Target, 4-carboxymuconolactone decarboxylase from Alphaproteobacteria: MDDKDRYDAGMKVRRGVLGDAHVDRSLTKISDFNGDFQNFITRYAWGEVWTDTTLDRKTRSCMVLSTMIALNRIDEFKLHVKAAFNNGLTKDDIRAVIKQAAVYCGVPAGNSATHWAEEVFAQMEKDGHKF

Starting minibinder: GKREIRRQIRRLTRRAARLAKRLAELGGLPEPKENTVTHLAFFLQTAWDYKMNNGSSEEYDRLFEEYLQTMKRVVRLLDELNGVDPDDDDGTKV

Here is the predicted structure of the unmutated complex.
């Protein structure tokens, strides 16, 4: 797969996972400093890793949620709670991921993730999403 | 209201499409496949790659900046139309 094909496949998956509106906003933030890193992310995070069907998008989404809980990355966790619905997860799936992560990361991390997820759900309802 | 926002989006999207065509001509780049916001946003990266890798002219750089600012306005108006608070999702996270 050449660099153009990898970029195109990566952009397609990135939009499918994070949503067109999110990606369009990201692209308008391009600068001389960040543009090369954004190309790297699109080609190799999205185009190489997320396109590999060894793990499906639902599984990868669960892994990202758990990783963001473990690293205490609140903004990325919230982004991926919203993205999880593009990856085939339900609220029940997200609840199960939080419990699994709490077993290994501790109850305070799981409690915080629960509240962060509730904030995302509330905002999604305000935006017209039907669960 | 929402009708006026949609009208502004259409006007700015057409302006962005004209700018993209000019940039594609100057850089010898493939034009956006369509003049939708998504394809025009995708072209931002294409046009940026040319600018950084080919020693682009002052005219190209000026048009690129105008294109970038036009696309920022389109995205902000889309967020307003859809009731999205940009502080909740500014597009910078992965």
């Amino acid at each position: 797969m050449d660099d153009k094909d990898r970029y195109d496949a990566g952009m397609k998956v990135r939009r499918g996972v994070l949503g067109d509106a999110h990606v369009d906003r990201s692209l308008t933030k391009i600068s001389d400093f960040n543009g090369d890193f954004q190309n790297f992310i699109t080609r190799y995070a999205w185009g190489e890793v997320w396109t590999d069907t060894t793990l499906d998008r639902k599984t990868r989404s669960c892994m990202v949620l758990s990783t963001m809980i473990a690293l205490n990355r609140i903004d990325e966790f919230k982004l991926h709670v919203k993205a999880a619905f593009n990856n085939g997860l339900t609220k029940d799936d997200i609840r199960a991921v939080i419990k699994q992560a709490a077993v290994y990361c501790g109850v305070p991390a799981g409690n915080s993730a629960t509240h962060w997820a509730e904030e995302v759900f509330a905002q999604m309802e305000k935006d017209g999403h039907k669960f | 209201g929402k009708r006026e926002i949609r009208r502004q989006i259409r006007r700015l999207t057409r302006r962005a499409a004209r700018l993209a065509k000019r940039l594609a001509e100057l850089g010898g780049l493939p034009e956006p496949k369509e003049n939708t916001v998504t394809h025009l946003a995708f072209f931002l990266q294409t046009a940026w790659d040319y600018k950084m890798n080919n020693g682009s002219s002052e005219e190209y750089d000026r048009l690129f900046e105008e294109y970038l600012q036009t696309m920022k306005r389109v995205v902000r108006l889309l967020d307003e139309l859809n009731g999205v608070d940009p502080d909740d999702d500014d597009g910078t996270k992965v």

All structures and changes in binding described here are computed, not measured.

## Step 1: A41L and M71P

Together, A41L and M71P give a large predicted loss. In the parent, the binder's Ala41, on helix 2, rests against the target's Asp24 and Leu27, while Met71, on helix 3, only grazes target Thr28. The variant cannot be placed reliably on the target. Leucine may be too bulky, or proline may distort the helix.

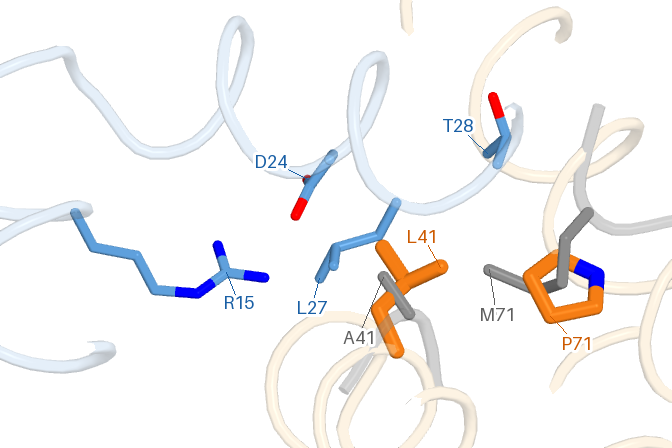
A41L and M71P near target Asp24, Leu27 and Thr28, with old side chains gray, new ones orange and target residues blue. Only one of the repeated predictions is pictured each time, with dashes for its possible hydrogen bonds; the discussion ignores those that don't recur across predictions.

## Step 2: W48Y and G91F

With W48Y and G91F, the design is far less likely to bind, by the model. The binder's Trp48 lies across target Ile30, Ser31, Asp32, Gly35 and Asp36, hydrogen-bonding to Asp32 and the Ser31 backbone. Gly91, in the binder's tail, makes a backbone hydrogen bond to target Ser26. No trustworthy complex emerges. Tyrosine may not reproduce the indole's fit, or phenylalanine may restrict the tail.

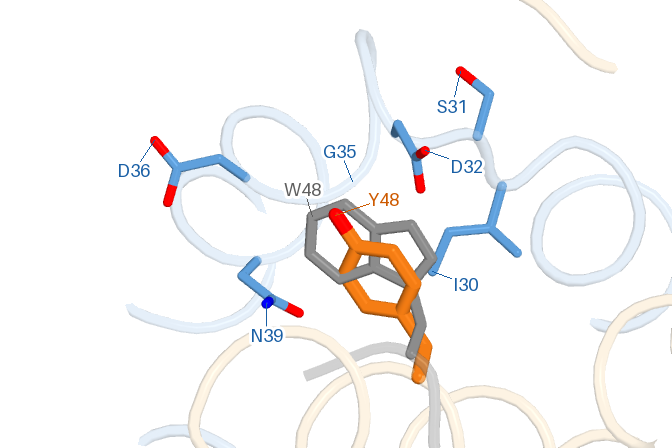
W48Y beside target Ile30, Ser31, Asp32, Gly35 and Asp36.

## Step 3: L44F and M71T

The pair L44F and M71T ranks far lower than the parent. The binder's Leu44 sits against target Leu27 and Thr28, and the variant's binding position is too uncertain to interpret. A rigid ring may crowd this patch, although threonine, a poor helix former, could also contribute.

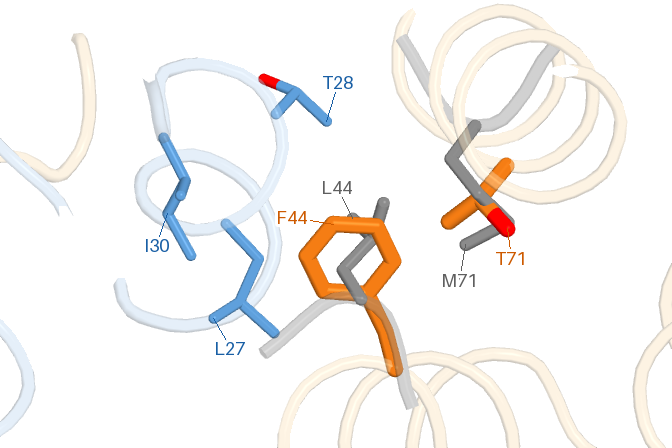
L44F and M71T near target Leu27, Thr28 and Ile30.

## Step 4: D61N and M71S

Predicted binding is improved by D61N and M71S, and both are carried forward. Binder position 61 has no consistent target contact before or after, and Ser71 skims target Thr28 much as methionine did. The binder's Leu44 even loses touch with target Leu27, so the contacts do not explain the gain.

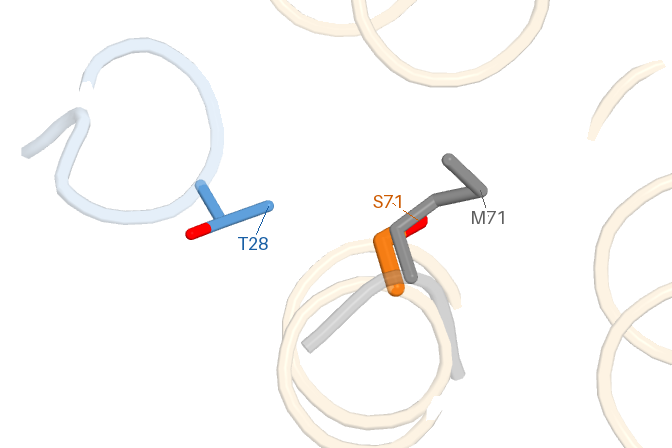
M71S next to target Thr28.

## Step 5: D49N and K93L

D49N with K93L is computed to be favorable, and this design becomes the parent. The binder's Asn49 keeps the aspartate's hydrogen bond to target Asn39, without the charge. In the tail, Lys93 lay against target Asp75 and Glu76, with a backbone hydrogen bond to His22. Leu93 instead settles against target Phe37, Gln38 and Ile41, and the binder's Thr92 takes over the old contacts. Burying leucine on this largely nonpolar patch plausibly helps, but its share is not isolated.

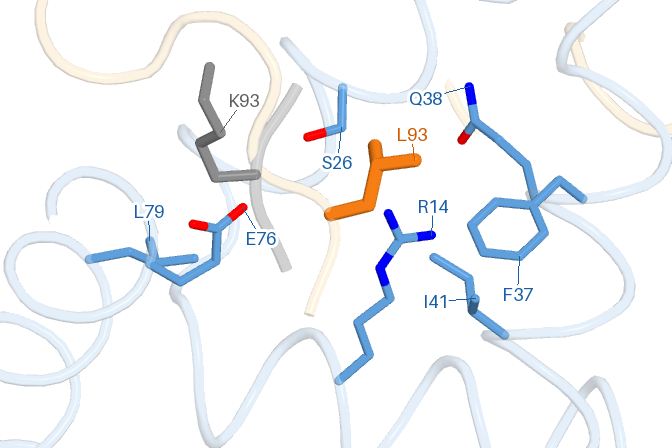
K93L with target Phe37, Gln38, Ile41 and Glu76.

## Step 6: Q45R and K72E

Q45R and K72E bring a large predicted loss. The binder's Gln45 packs against target Tyr7 and hydrogen-bonds to Asn39 and the Gly35 backbone. Arginine gives up the Gly35 bond and puts a positive charge near target Arg43. On helix 3, Glu72 cannot donate the hydrogen bond that Lys72 made to the target's Thr28 backbone. Both repulsion and lost bonds may matter.

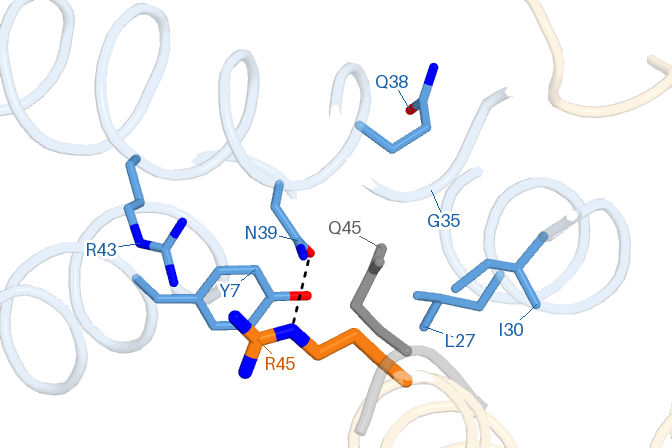
Q45R among target Tyr7, Gly35, Asn39 and Arg43.

## Step 7: Q45N and N82K

Predicted binding is greatly reduced by Q45N and N82K. The binder's Asn45 hydrogen-bonds to target Tyr7 and Asn39 but no longer to Gly35, and Trp48 slips off target Asp36. Binder position 82 goes from no lasting contact to brushing target Asp127. The shorter amide at 45 seems the likelier cause, given its central position.

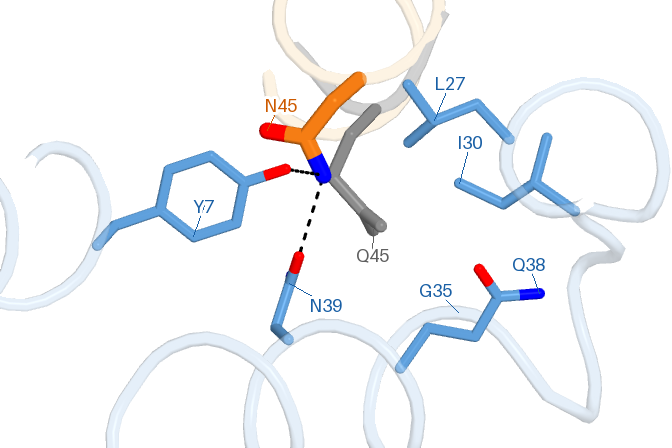
Q45N with target Tyr7, Gly35 and Asn39.

## Step 8: T38S and F42D

With T38S and F42D, the design ranks higher, and both substitutions pass into the parent. The binder's Thr38 leaned on target Arg15 and hydrogen-bonded to Asp24. Ser38 keeps that bond and also hydrogen-bonds to Arg15 through both side chain and backbone. Asp42 trades phenylalanine's packing against target Tyr7 and Met11 for a salt bridge to Arg15, and the binder's Leu44 regains target Leu27. Polar partners appear to suit this arginine.

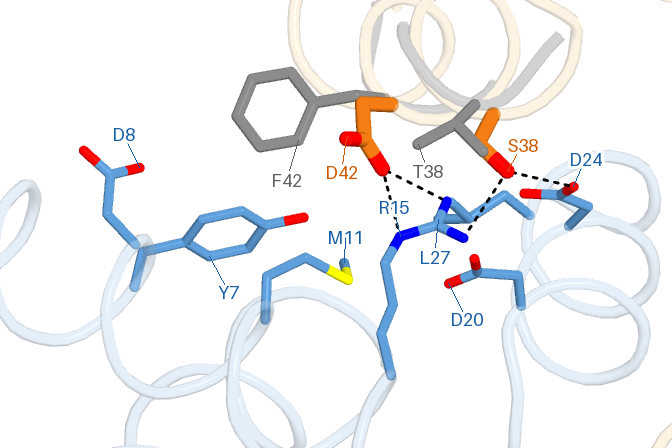
T38S and F42D near target Tyr7, Met11, Arg15 and Asp24.

## Step 9: A41Y and L68H

A41Y and L68H are computed to be strongly unfavorable. The binder's Tyr41 touches target Asp24 but loses alanine's contact with Leu27. His68 keeps leucine's packing on target Thr28, reaches Ile30 and hydrogen-bonds to the Thr28 backbone, while the binder's Lys72 loses its bond there. Together with step 1, this suggests little room at position 41, though neither step tests it alone.

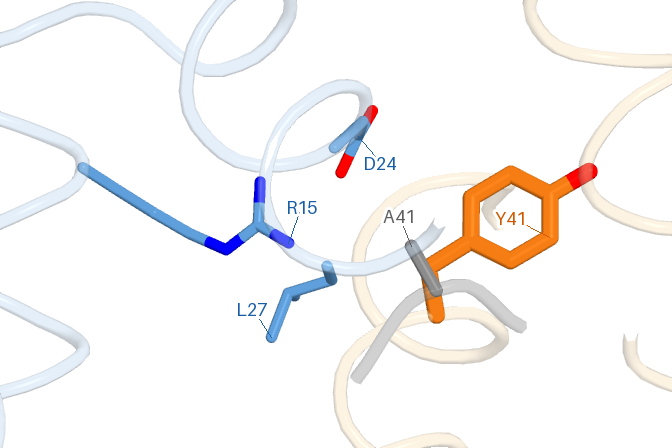
A41Y beside target Asp24 and Leu27.

## Step 10: D89N and T92S

Predicted binding is essentially unchanged by D89N and T92S, so the parent stays. Neutral Asn89 gives up the tail's salt bridge to target Arg25. Ser92 keeps threonine's backbone hydrogen bonds to target His22 and Ser26 but leaves Asp75. The binder's Asp90 escapes the like charge of Asp75 and pairs with target Lys29, which may offset the lost bridge.

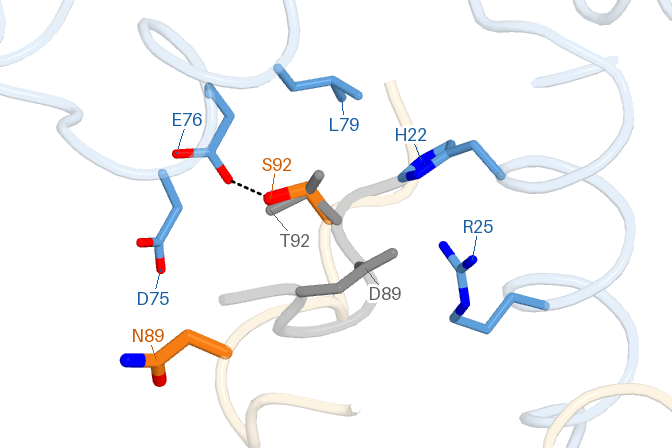
D89N and T92S near target His22, Arg25, Asp75 and Glu76.

## Step 11: D89Q and L93M

The design with D89Q and L93M ranks about level with the parent and is not kept. The binder's Gln89 exchanges the bridge to target Arg25 for a backbone hydrogen bond to Lys29. Met93 stays on target Gln38 and Ile41, swaps Phe37 for Asn34 and adds a backbone bond to Arg14. The tail seems able to find comparable alternatives.

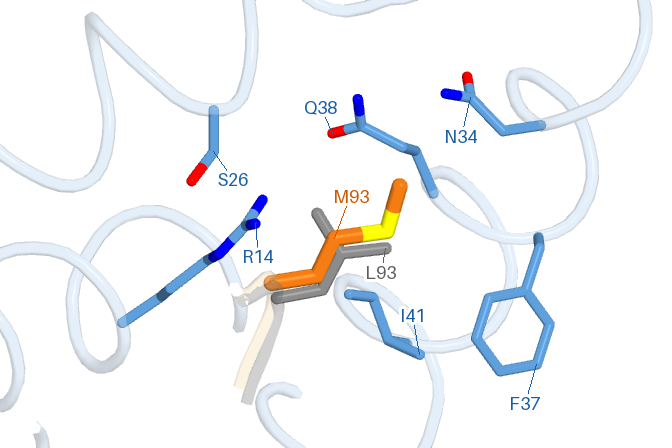
L93M with target Arg14, Asn34, Phe37, Gln38 and Ile41.

## Step 12: F64K and V94A

F64K and V94A make binding much less likely, by the model. The binder's terminal Val94 packs against target Ile41 and makes a backbone hydrogen bond to His80; alanine loses both and touches Trp46 instead. On helix 3, Phe64 grazed target Ile30, whereas lysine grazes Asp32. The binder's Gln45 and Trp48 also lose their bonds to the target backbone, so the cause could be a looser tail, a disturbed central patch or both.

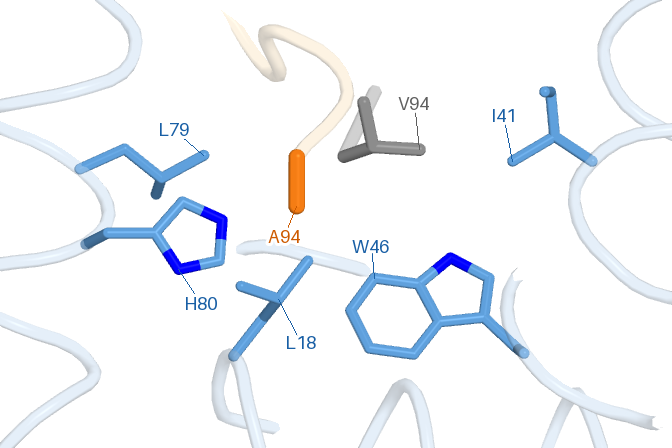
V94A near target Ile41, Trp46 and His80.

## Step 13: S38A and F64P

A large predicted loss follows S38A and F64P. Lacking a hydroxyl, the binder's Ala38 loses serine's hydrogen bonds to target Arg15 and Asp24. Pro64 has no stable target contact and may bend helix 3. That might explain why the binder's Trp48 and Lys72 lose bonds to target Asp32 and Thr28, respectively.

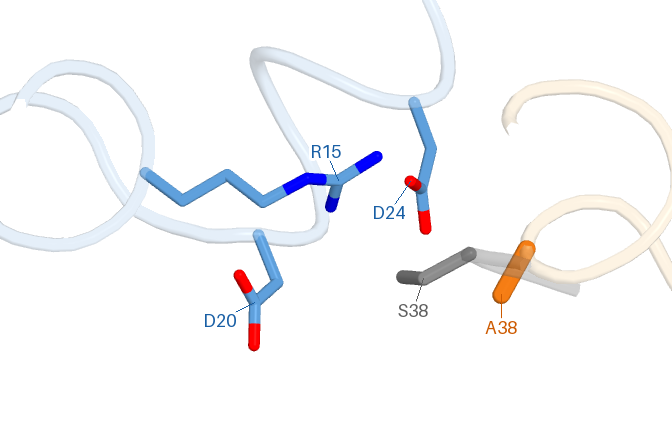
S38A beside target Arg15 and Asp24.

## Step 14: L44N and N49S

L44N combined with N49S ranks far lower. The binder's Ser49 preserves the hydrogen bond to target Asn39. Asn44 still touches target Leu27 and bonds to its backbone, but leaves Thr28, as does the hydrogen bond from the binder's Lys72. A polar amide is probably a poor replacement for leucine's nonpolar packing.

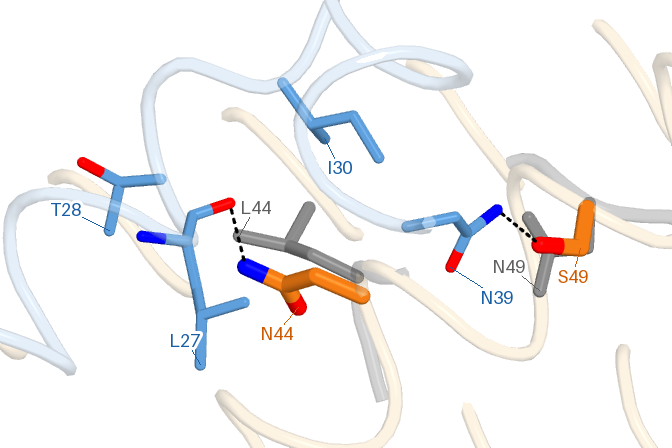
L44N and N49S with target Leu27, Thr28 and Asn39.

## Step 15: L93S and V94I

L93S and V94I leave predicted binding about the same, and the parent is retained. The binder's Ile94 reproduces valine's contacts with target Ile41 and His80. Ser93 abandons the nonpolar patch, hydrogen-bonding to target Glu76 and, through its backbone, to His22. Leucine is therefore not the only workable residue at 93.

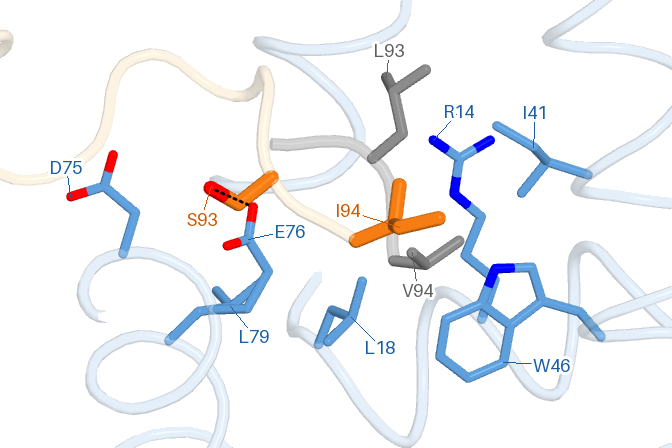
L93S and V94I near target Ile41 and Glu76.

## Step 16: Q45K and K72R

Q45K and K72R are computed to be unfavorable. The binder's Lys45 retains the hydrogen bonds to target Gly35 and Asn39 but packs against Ile30 instead of Tyr7. Arg72 keeps lysine's bond to the target's Thr28 backbone and adds one to Ile30. Preserving these bonds may be why the loss is milder than in steps 6 and 7, while the added charge at 45 or the missing Tyr7 contact may account for what remains.

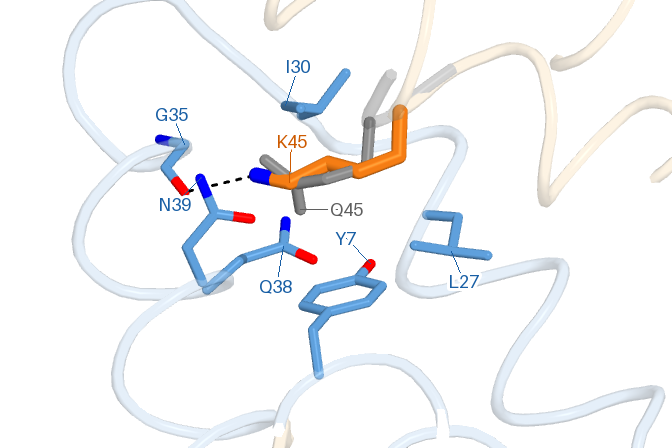
Q45K among target Tyr7, Ile30, Gly35 and Asn39.

## What the predictions favor

The best design comes from step 8 and carries T38S, F42D, D49N, D61N, M71S and K93L. It ranks far higher than the start, and its interface is modelled with confidence.

Final sequence: GKREIRRQIRRLTRRAARLAKRLAELGGLPEPKENTVSHLADFLQTAWNYKMNNGSSEEYNRLFEEYLQTSKRVVRLLDELNGVDPDDDDGTLV

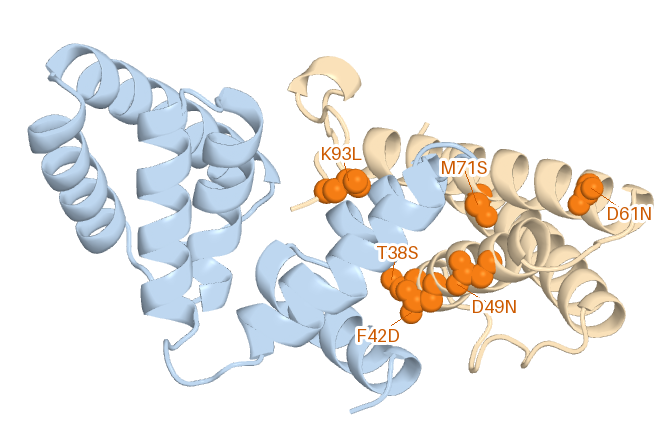
The final complex, with the target pale blue, the binder pale orange and side chains that differ from the start as orange spheres.

Because substitutions come in pairs, preferences at single positions are inferences. Helix 2 carries most of the interface. The predictions favor a small hydroxyl at binder position 38 and a carboxylate at 42 for target Arg15, with alanine at 41 and leucine at 44 against target Leu27. They favor glutamine at 45, spanning target Tyr7, Gly35 and Asn39, tryptophan at 48 over the Ile30 to Asp36 stretch, and a neutral amide at 49 for Asn39.

On helix 3, favored designs keep a hydrogen-bond donor at 72 for the target's Thr28 backbone. The tail tolerates variation at 89, 92 and 93, while a branched nonpolar residue at 94 appears to hold it on target Ile41.

The predictions argue against bulk at 41, a ring or polar group at 44, a shorter or positively charged side chain at 45, an acid at 72, trimming 94 to alanine, and proline within helix 3.